Varying a nanobody against a Paenibacillus FtsK gamma domain-containing protein

The starting design was a 118-residue nanobody that sat against a largely helical face of its target, an FtsK gamma domain-containing protein from Paenibacillus. All structures and outcomes described here were computed, and none was measured.

Target sequence: MNEITQEYIDDSIKKANGIYDEIVGKAKSNGVIYVEWVMRTFSVNWYGASYVIERMEDEGLCGSWQKEGYRKMF

Starting design: QVQLQESGGGLVQPGGSLRLSCAASGFLVSAHYMSWVRQAPGEGREWVSSIAVFYGTAYYADSVKGRFTIARDNVKNTLYLLMDSLKSDDTAVYYCARFDGPTLTTSWGQGTQVTVSS

Predicted starting complex, target first:
């Protein structure tokens, strides 16, 4: 049953975007980034974590998804 | 309820092209991480391609890069795999997969057979 609303997704993105620079900074120190690490480390849900990682790739801050399950930070 | 229905498979000669379709119901393809996964006879399932939710970034296994294209049509609520320059190693059943991030679960279609024979 697909009960996820656009409002829920938008709120998730807003929360994660509000701490975007903090996420980028800690990810650069970590050297790699992946969805579960963002969710755990910053207490954001899957949509927020997934969105900011897609944003980082689009901005050139991290590489593509790797088969090992992570992305390299630049 | 979530349903995925693949189609477009068939028999094709090496170097040929096919377009696979995955008609989705019970959810929006634009709101989920969608993938193509294939299984050759006697082999495990092999990830082929995925498309990201927000920016629509496409990802490909090395074995298909430059030959396959993943796309989605939000009006028809359908995921596509455009396959060019097909090789015998591409022979497999191709599955459409929906990943639900919040529940960490994957839904699968029934598969469509692609056969590339010389």
């Amino acid at each position: 049953m697909n009960e996820i609303t656009q409002e829920y997704i938008d709120d998730s993105i807003k929360k994660a975007n509000g701490i975007y620079d903090e996420i980028v900074g800690k990810a650069k120190s970590n050297g790699v980034i992946y969805v579960e690490w963002v969710m755990r480390t910053f207490s954001v849900n899957w949509y927020g974590a997934s969105y900011v990682i897609e944003r980082m790739e689009d901005e050139g801050l991290c590489g593509s998804w790797q088969k090992e399950g992570y992305r390299k930070m630049f | 309820q979530v349903q995925l229905q693949e189609s477009g498979g068939g028999l094709v000669q090496p170097g040929g092209s096919l377009r696979l379709s995955c008609a989705a119901s019970g959810f929006l393809v634009s709101a989920h991480y969608m993938s193509w996964v294939r299984q050759a006879p006697g082999e495990g399932r092999e990830w082929v391609s995925s498309i990201a939710v927000f920016y629509g970034t496409a990802y490909y296994a090395d074995s298909v890069k430059g030959r396959f294209t993943i796309a989605r049509d939000n009006v028809k609520n359908t995921l596509y795999l455009l396959m060019d320059s097909l090789k015998s190693d591409d022979t497999a059943v191709y599955y459409c997969a929906r990943f639900d991030g919040p529940t960490l679960t994957t839904s699968w279609g029934q598969g469509t057979q692609v056969t590339v024979s010389s």

Residues are numbered sequentially along each chain, not by an antibody scheme. Of the three binding loops, CDR2 made most of the contact. Its Ala52 touched target Glu54, which also accepted hydrogen bonds from the backbone of binder Val53, Phe54 and Tyr55. Binder Tyr59 and the framework's Trp47 rested on target Trp65. In CDR3, Phe99 and Pro102 met target Trp46 and Tyr47 respectively, while in CDR1 the backbone of Gly26 hydrogen-bonded to target Asn2.

In round 1, the binder was given Gly101→Ile in CDR3 and was predicted to bind worse. The glycine had only grazed target Trp46, and the variant could not be placed reliably, so contacts did not explain the loss. The starting design remained the current lead.

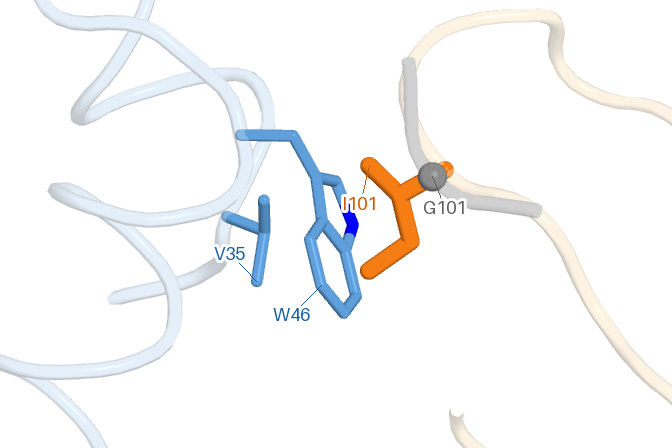
Gly101→Ile laid onto the earlier pose near target Val35 and Trp46, with the old residue gray, the new orange and target residues blue. Throughout, dashed lines are the polar contacts of just the one model drawn; some don't hold up in repeat predictions, and the text doesn't count them.

Introduced into CDR1 in round 2, Ala31→Arg improved the predicted affinity. Alanine had scarcely reached target Tyr47. Arginine hydrogen-bonded to the target's Gln6 and Ile4 backbone and lay against Gln6 and Ile9, while its own backbone bonded to Tyr47. Its long stem and polar tip apparently suited this partly greasy, partly polar patch. The replacement was kept.

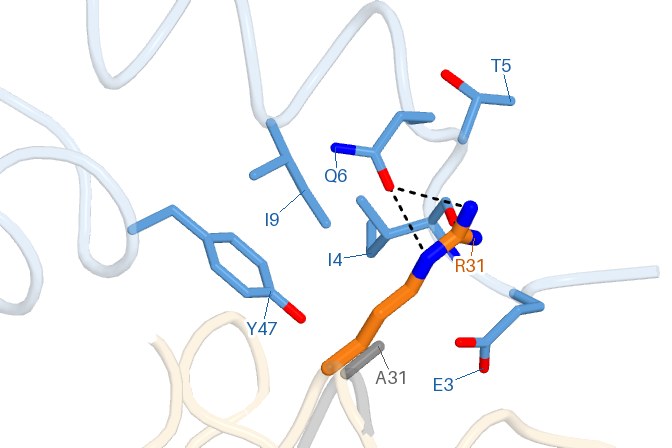
Ala31→Arg beside target Ile4, Gln6, Ile9 and Tyr47.

Compared with the current lead, the round 3 binder carrying Arg31→Gln and Phe54→Ala showed a large loss of computed affinity. No dependable pose emerged. Besides arginine's reach, the pair removed a ring that had nestled among target Ile9, Ile13, Tyr47, Ser50, Tyr51 and Glu54. Either replacement could have been responsible.

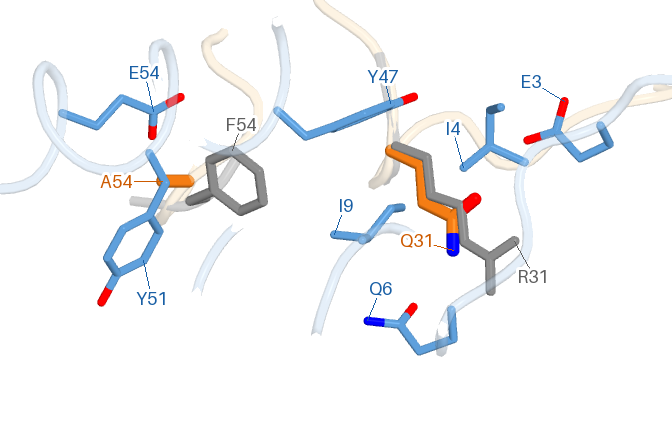
Arg31→Gln and Phe54→Ala laid onto the earlier pose near target Gln6, Ile9, Tyr47 and Tyr51.

Given Val53→His and Tyr59→Trp in round 4, the binder was expected to bind far worse. Valine had touched target Trp46, and tyrosine had hydrogen-bonded to target Glu57 and Arg71. The larger side chains may have crowded CDR2, but their placement was uncertain and their effects could not be separated.

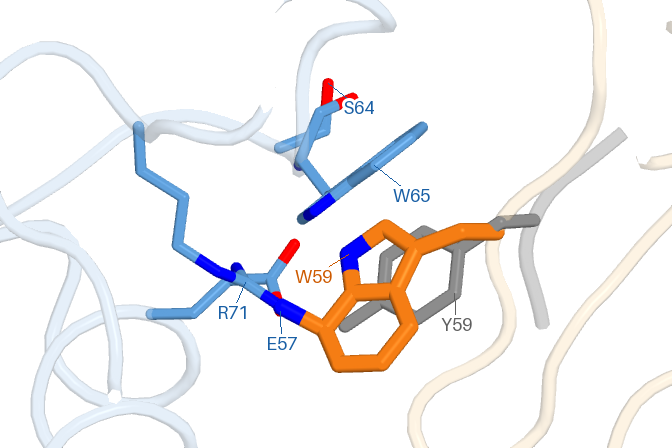
Tyr59→Trp beside target Glu57, Ser64, Trp65 and Arg71.

In round 5, Ala52→Lys severely compromised the modelled affinity. Although lysine might seem a natural partner for target Glu54, the variant had no trustworthy pose. A long side chain probably lacked room where the CDR2 backbone closed around that glutamate.

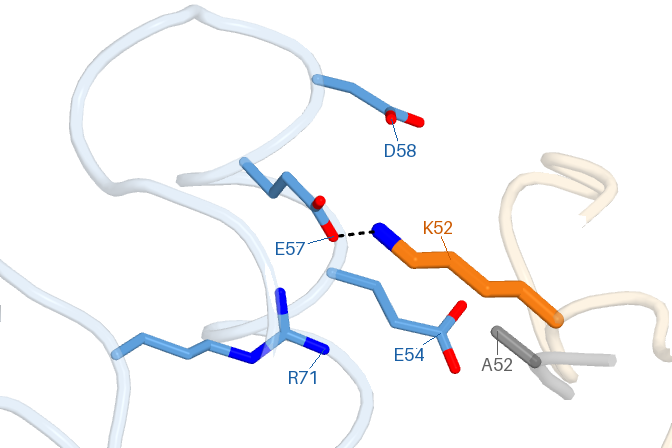
Ala52→Lys beside target Glu54, Glu57, Asp58 and Arg71.

Against the current lead, the round 6 binder carrying Tyr33→Trp and Ala52→Thr showed a large gain in predicted affinity. In CDR1, Tyr33 had touched target Trp46 and hydrogen-bonded to target Glu54, whereas tryptophan leaned on target Trp65. Threonine kept alanine's contact with Glu54 and added a hydrogen bond to it. One position may thus have taken over the polar job while the other supplied aromatic surface, though neither could be credited alone. Both were carried forward.

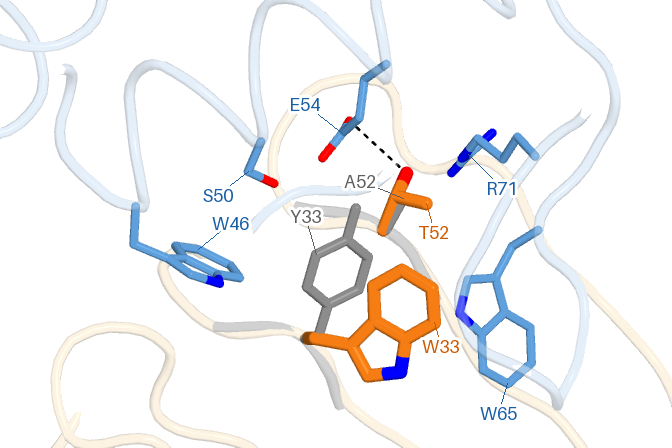
Tyr33→Trp and Ala52→Thr beside target Trp46, Glu54 and Trp65.

With Val53→Trp in round 7, the binder was predicted to bind worse. Tryptophan kept valine's contacts, reached target Ile9, Ile13, Tyr47 and Tyr51, and hydrogen-bonded to target Ser50 and Glu54. However, binder Phe54 lost its hold on Ile9 and Tyr47, and binder His32 lost a hydrogen bond to target Glu3. The new ring seemed to compete with its neighbour for the same surface.

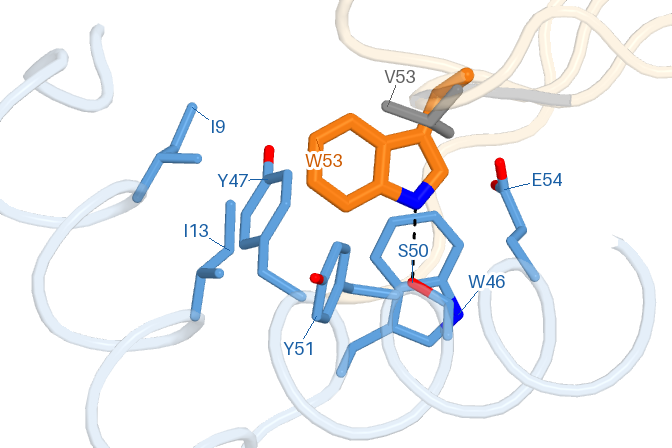
Val53→Trp among target Ile9, Ile13, Trp46, Tyr47 and Glu54.

Introduced into CDR3 in round 8, Pro102→Phe improved the computed affinity. Proline had rested on target Tyr47, while phenylalanine reached target Ile4 and Tyr8, plausibly burying more hydrophobic surface. Binder Phe27, Arg31 and Trp33 also gained contact with target Glu3, Ile4 and Trp46 respectively, although Arg31 gave up its hydrogen bond to Gln6. This variant became the current lead.

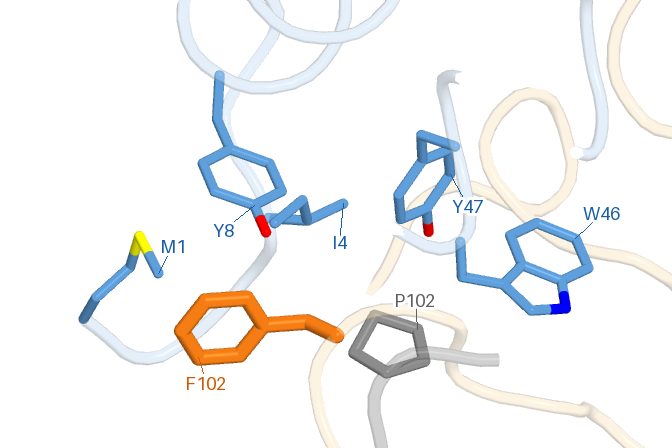
Pro102→Phe beside target Ile4, Tyr8 and Tyr47.

Relative to that lead, the round 9 binder carrying Tyr59→Trp alone showed a large loss of predicted affinity. Tryptophan still touched target Glu57 and Trp65, but lost the contact with target Ser64 and the hydrogen bonds to target Glu57 and Arg71. CDR1 also let go of target Glu3. Extra ring area apparently could not replace a hydroxyl able to both donate and accept hydrogen bonds.

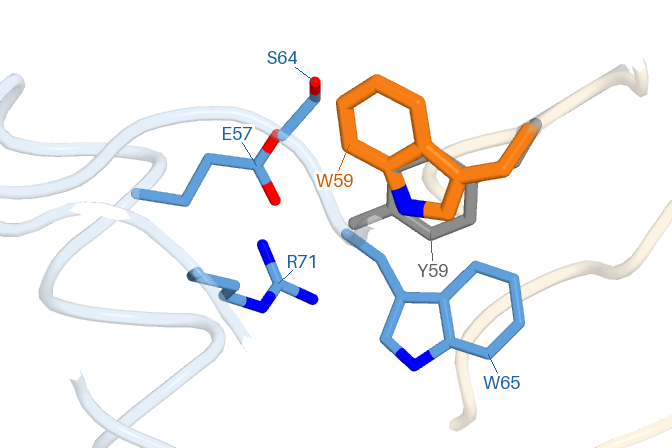
Tyr59→Trp near target Glu57, Ser64, Trp65 and Arg71.

Given Val53→Pro and Tyr55→Arg in round 10, the binder was expected to bind far worse. Proline, having no backbone NH, lost valine's hydrogen bond to target Glu54. The new arginine formed a salt bridge with target Asp58 but gave up tyrosine's contacts with target Tyr51 and Arg55. The binder shifted, and CDR1 lost bonds to target Glu3 and Ile4. The damage could not be assigned to either replacement alone.

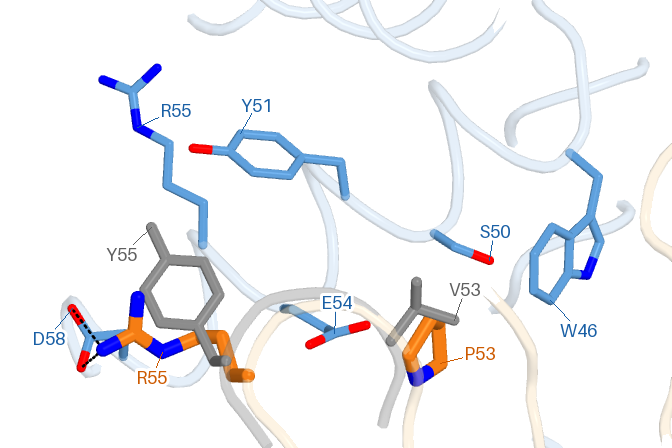
Val53→Pro and Tyr55→Arg beside target Trp46, Tyr51, Glu54 and Asp58.

In round 11, Arg31→Glu sharply reduced the modelled affinity. Arginine had lain along target Ile4, Thr5, Gln6 and Ile9 and bonded to the Ile4 backbone. Glutamate kept only the Ile9 contact and the backbone bond to target Tyr47. Binder Phe27, Leu28 and His32 all parted from target Glu3, which the new negative charge may have repelled.

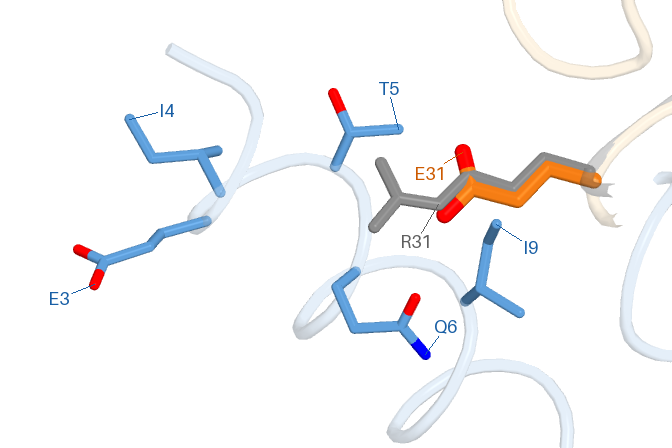
Arg31→Glu beside target Glu3, Ile4, Gln6 and Ile9.

Compared with the current lead, the round 12 binder carrying Arg31→Leu showed a loss of predicted affinity. Leucine kept and lost the same contacts as glutamate, so contacts alone did not explain its milder penalty. A neutral, greasy side chain was perhaps easier to accommodate near target Glu3 and Ile9.

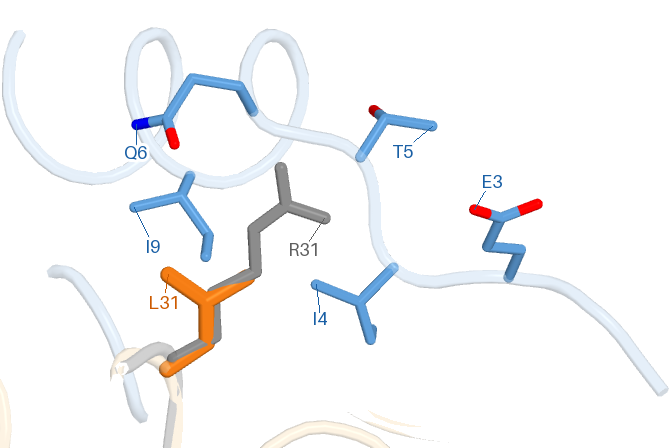
Arg31→Leu beside target Glu3, Ile4, Gln6 and Ile9.

With Arg31→Ser in round 13, the binder was predicted to bind far worse. Serine retained only the backbone bond to target Tyr47, and binder Phe27 and His32 lost target Glu3. Polarity without length seemed insufficient here.

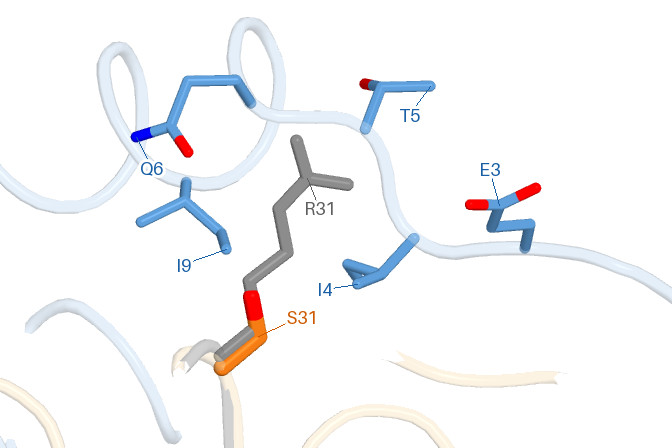
Arg31→Ser beside target Glu3, Ile4, Gln6 and Ile9.

Introduced into CDR1 in round 14, Phe27→Arg greatly weakened the computed affinity. The ring had rested against target Glu3, but offering that acid a positive partner produced no reliable pose, leaving the cause uncertain.

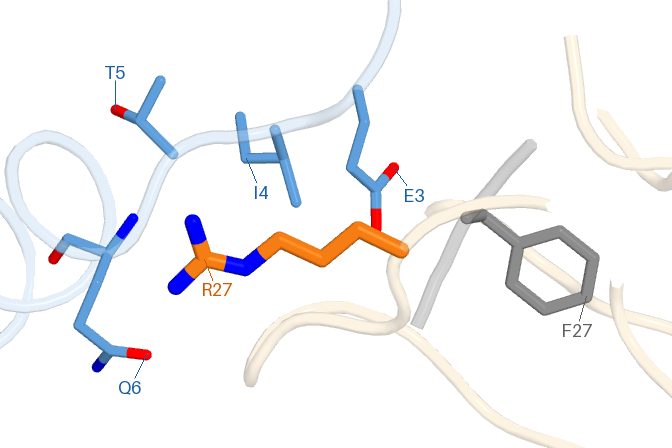
Phe27→Arg laid onto the earlier pose near target Glu3, Ile4, Thr5 and Gln6.

Against the current lead, the round 15 binder carrying Tyr59→His showed a drop in predicted affinity. Histidine still hydrogen-bonded to target Glu57 and touched target Ser64 and Trp65, but lost the bond to target Arg71. Binder Phe27 and Trp47 also lost target Glu3 and Lys67 respectively. Preserving part of tyrosine's polar role may explain why histidine cost less than tryptophan.

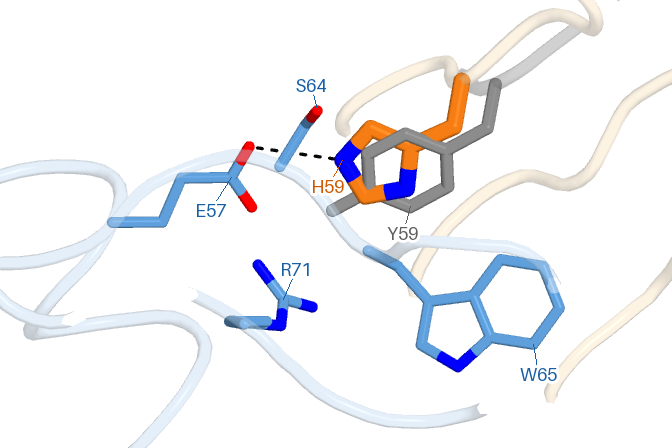
Tyr59→His beside target Glu57, Ser64, Trp65 and Arg71.

Given Val53→Leu in round 16, the binder was expected to bind worse. Leucine kept valine's contacts and added target Tyr47, while binder Phe27 lost target Glu3. As with tryptophan, extra bulk here seemed to disturb the fit elsewhere.

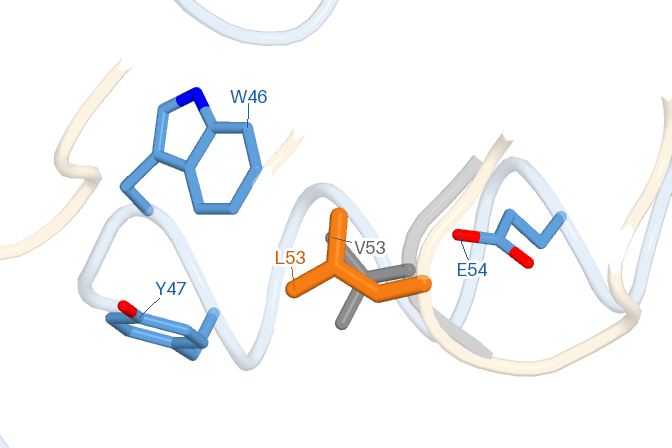
Val53→Leu beside target Trp46, Tyr47 and Glu54.

In round 17, Phe27→Asn severely compromised the predicted affinity. The ring that had met target Glu3 was gone, and the variant could not be positioned with confidence. Since arginine had fared similarly, phenylalanine may have helped shape CDR1 in a way these polar residues could not.

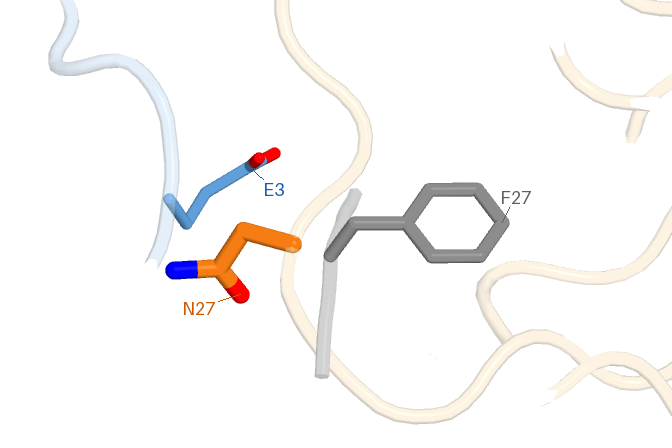
Phe27→Asn laid onto the earlier pose near target Glu3.

The best design overall was the round 8 variant, which carried Ala31→Arg, Tyr33→Trp, Ala52→Thr and Pro102→Phe. It was predicted to bind far better than the start, and its interface was modelled with confidence.

Final design: QVQLQESGGGLVQPGGSLRLSCAASGFLVSRHWMSWVRQAPGEGREWVSSITVFYGTAYYADSVKGRFTIARDNVKNTLYLLMDSLKSDDTAVYYCARFDGFTLTTSWGQGTQVTVSS

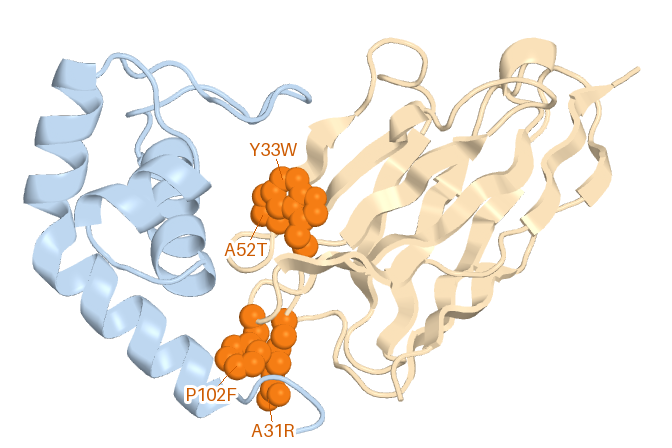
The final complex, with the target pale blue, the binder pale orange and side chains that differ from the start as orange spheres.

The predictions favored a binder whose CDR2 surrounded target Glu54 with hydrogen bonds, using a small threonine at binder position 52, a compact valine at 53 and the backbone of 53 to 55. Binder Phe54 and Tyr55 covered the adjoining helical surface, and Trp33 met target Trp46 and Trp65, although these aromatic positions were only changed in paired replacements, as was the move to Thr52. Single replacements supported tyrosine at binder position 59 to link target Glu57 and Arg71, and, facing the target's N-terminal stretch, a long hydrogen-bonding arginine at 31 with phenylalanines at 27 and 102.

On the binder, the predictions disfavored lysine at 52, added bulk at 53, isoleucine at 101, polar residues at 27, shorter or acidic residues at 31, and tryptophan or histidine at 59. Overall, they favored extending toward target Ile4 and Tyr8 while leaving the close fit around target Glu54 intact.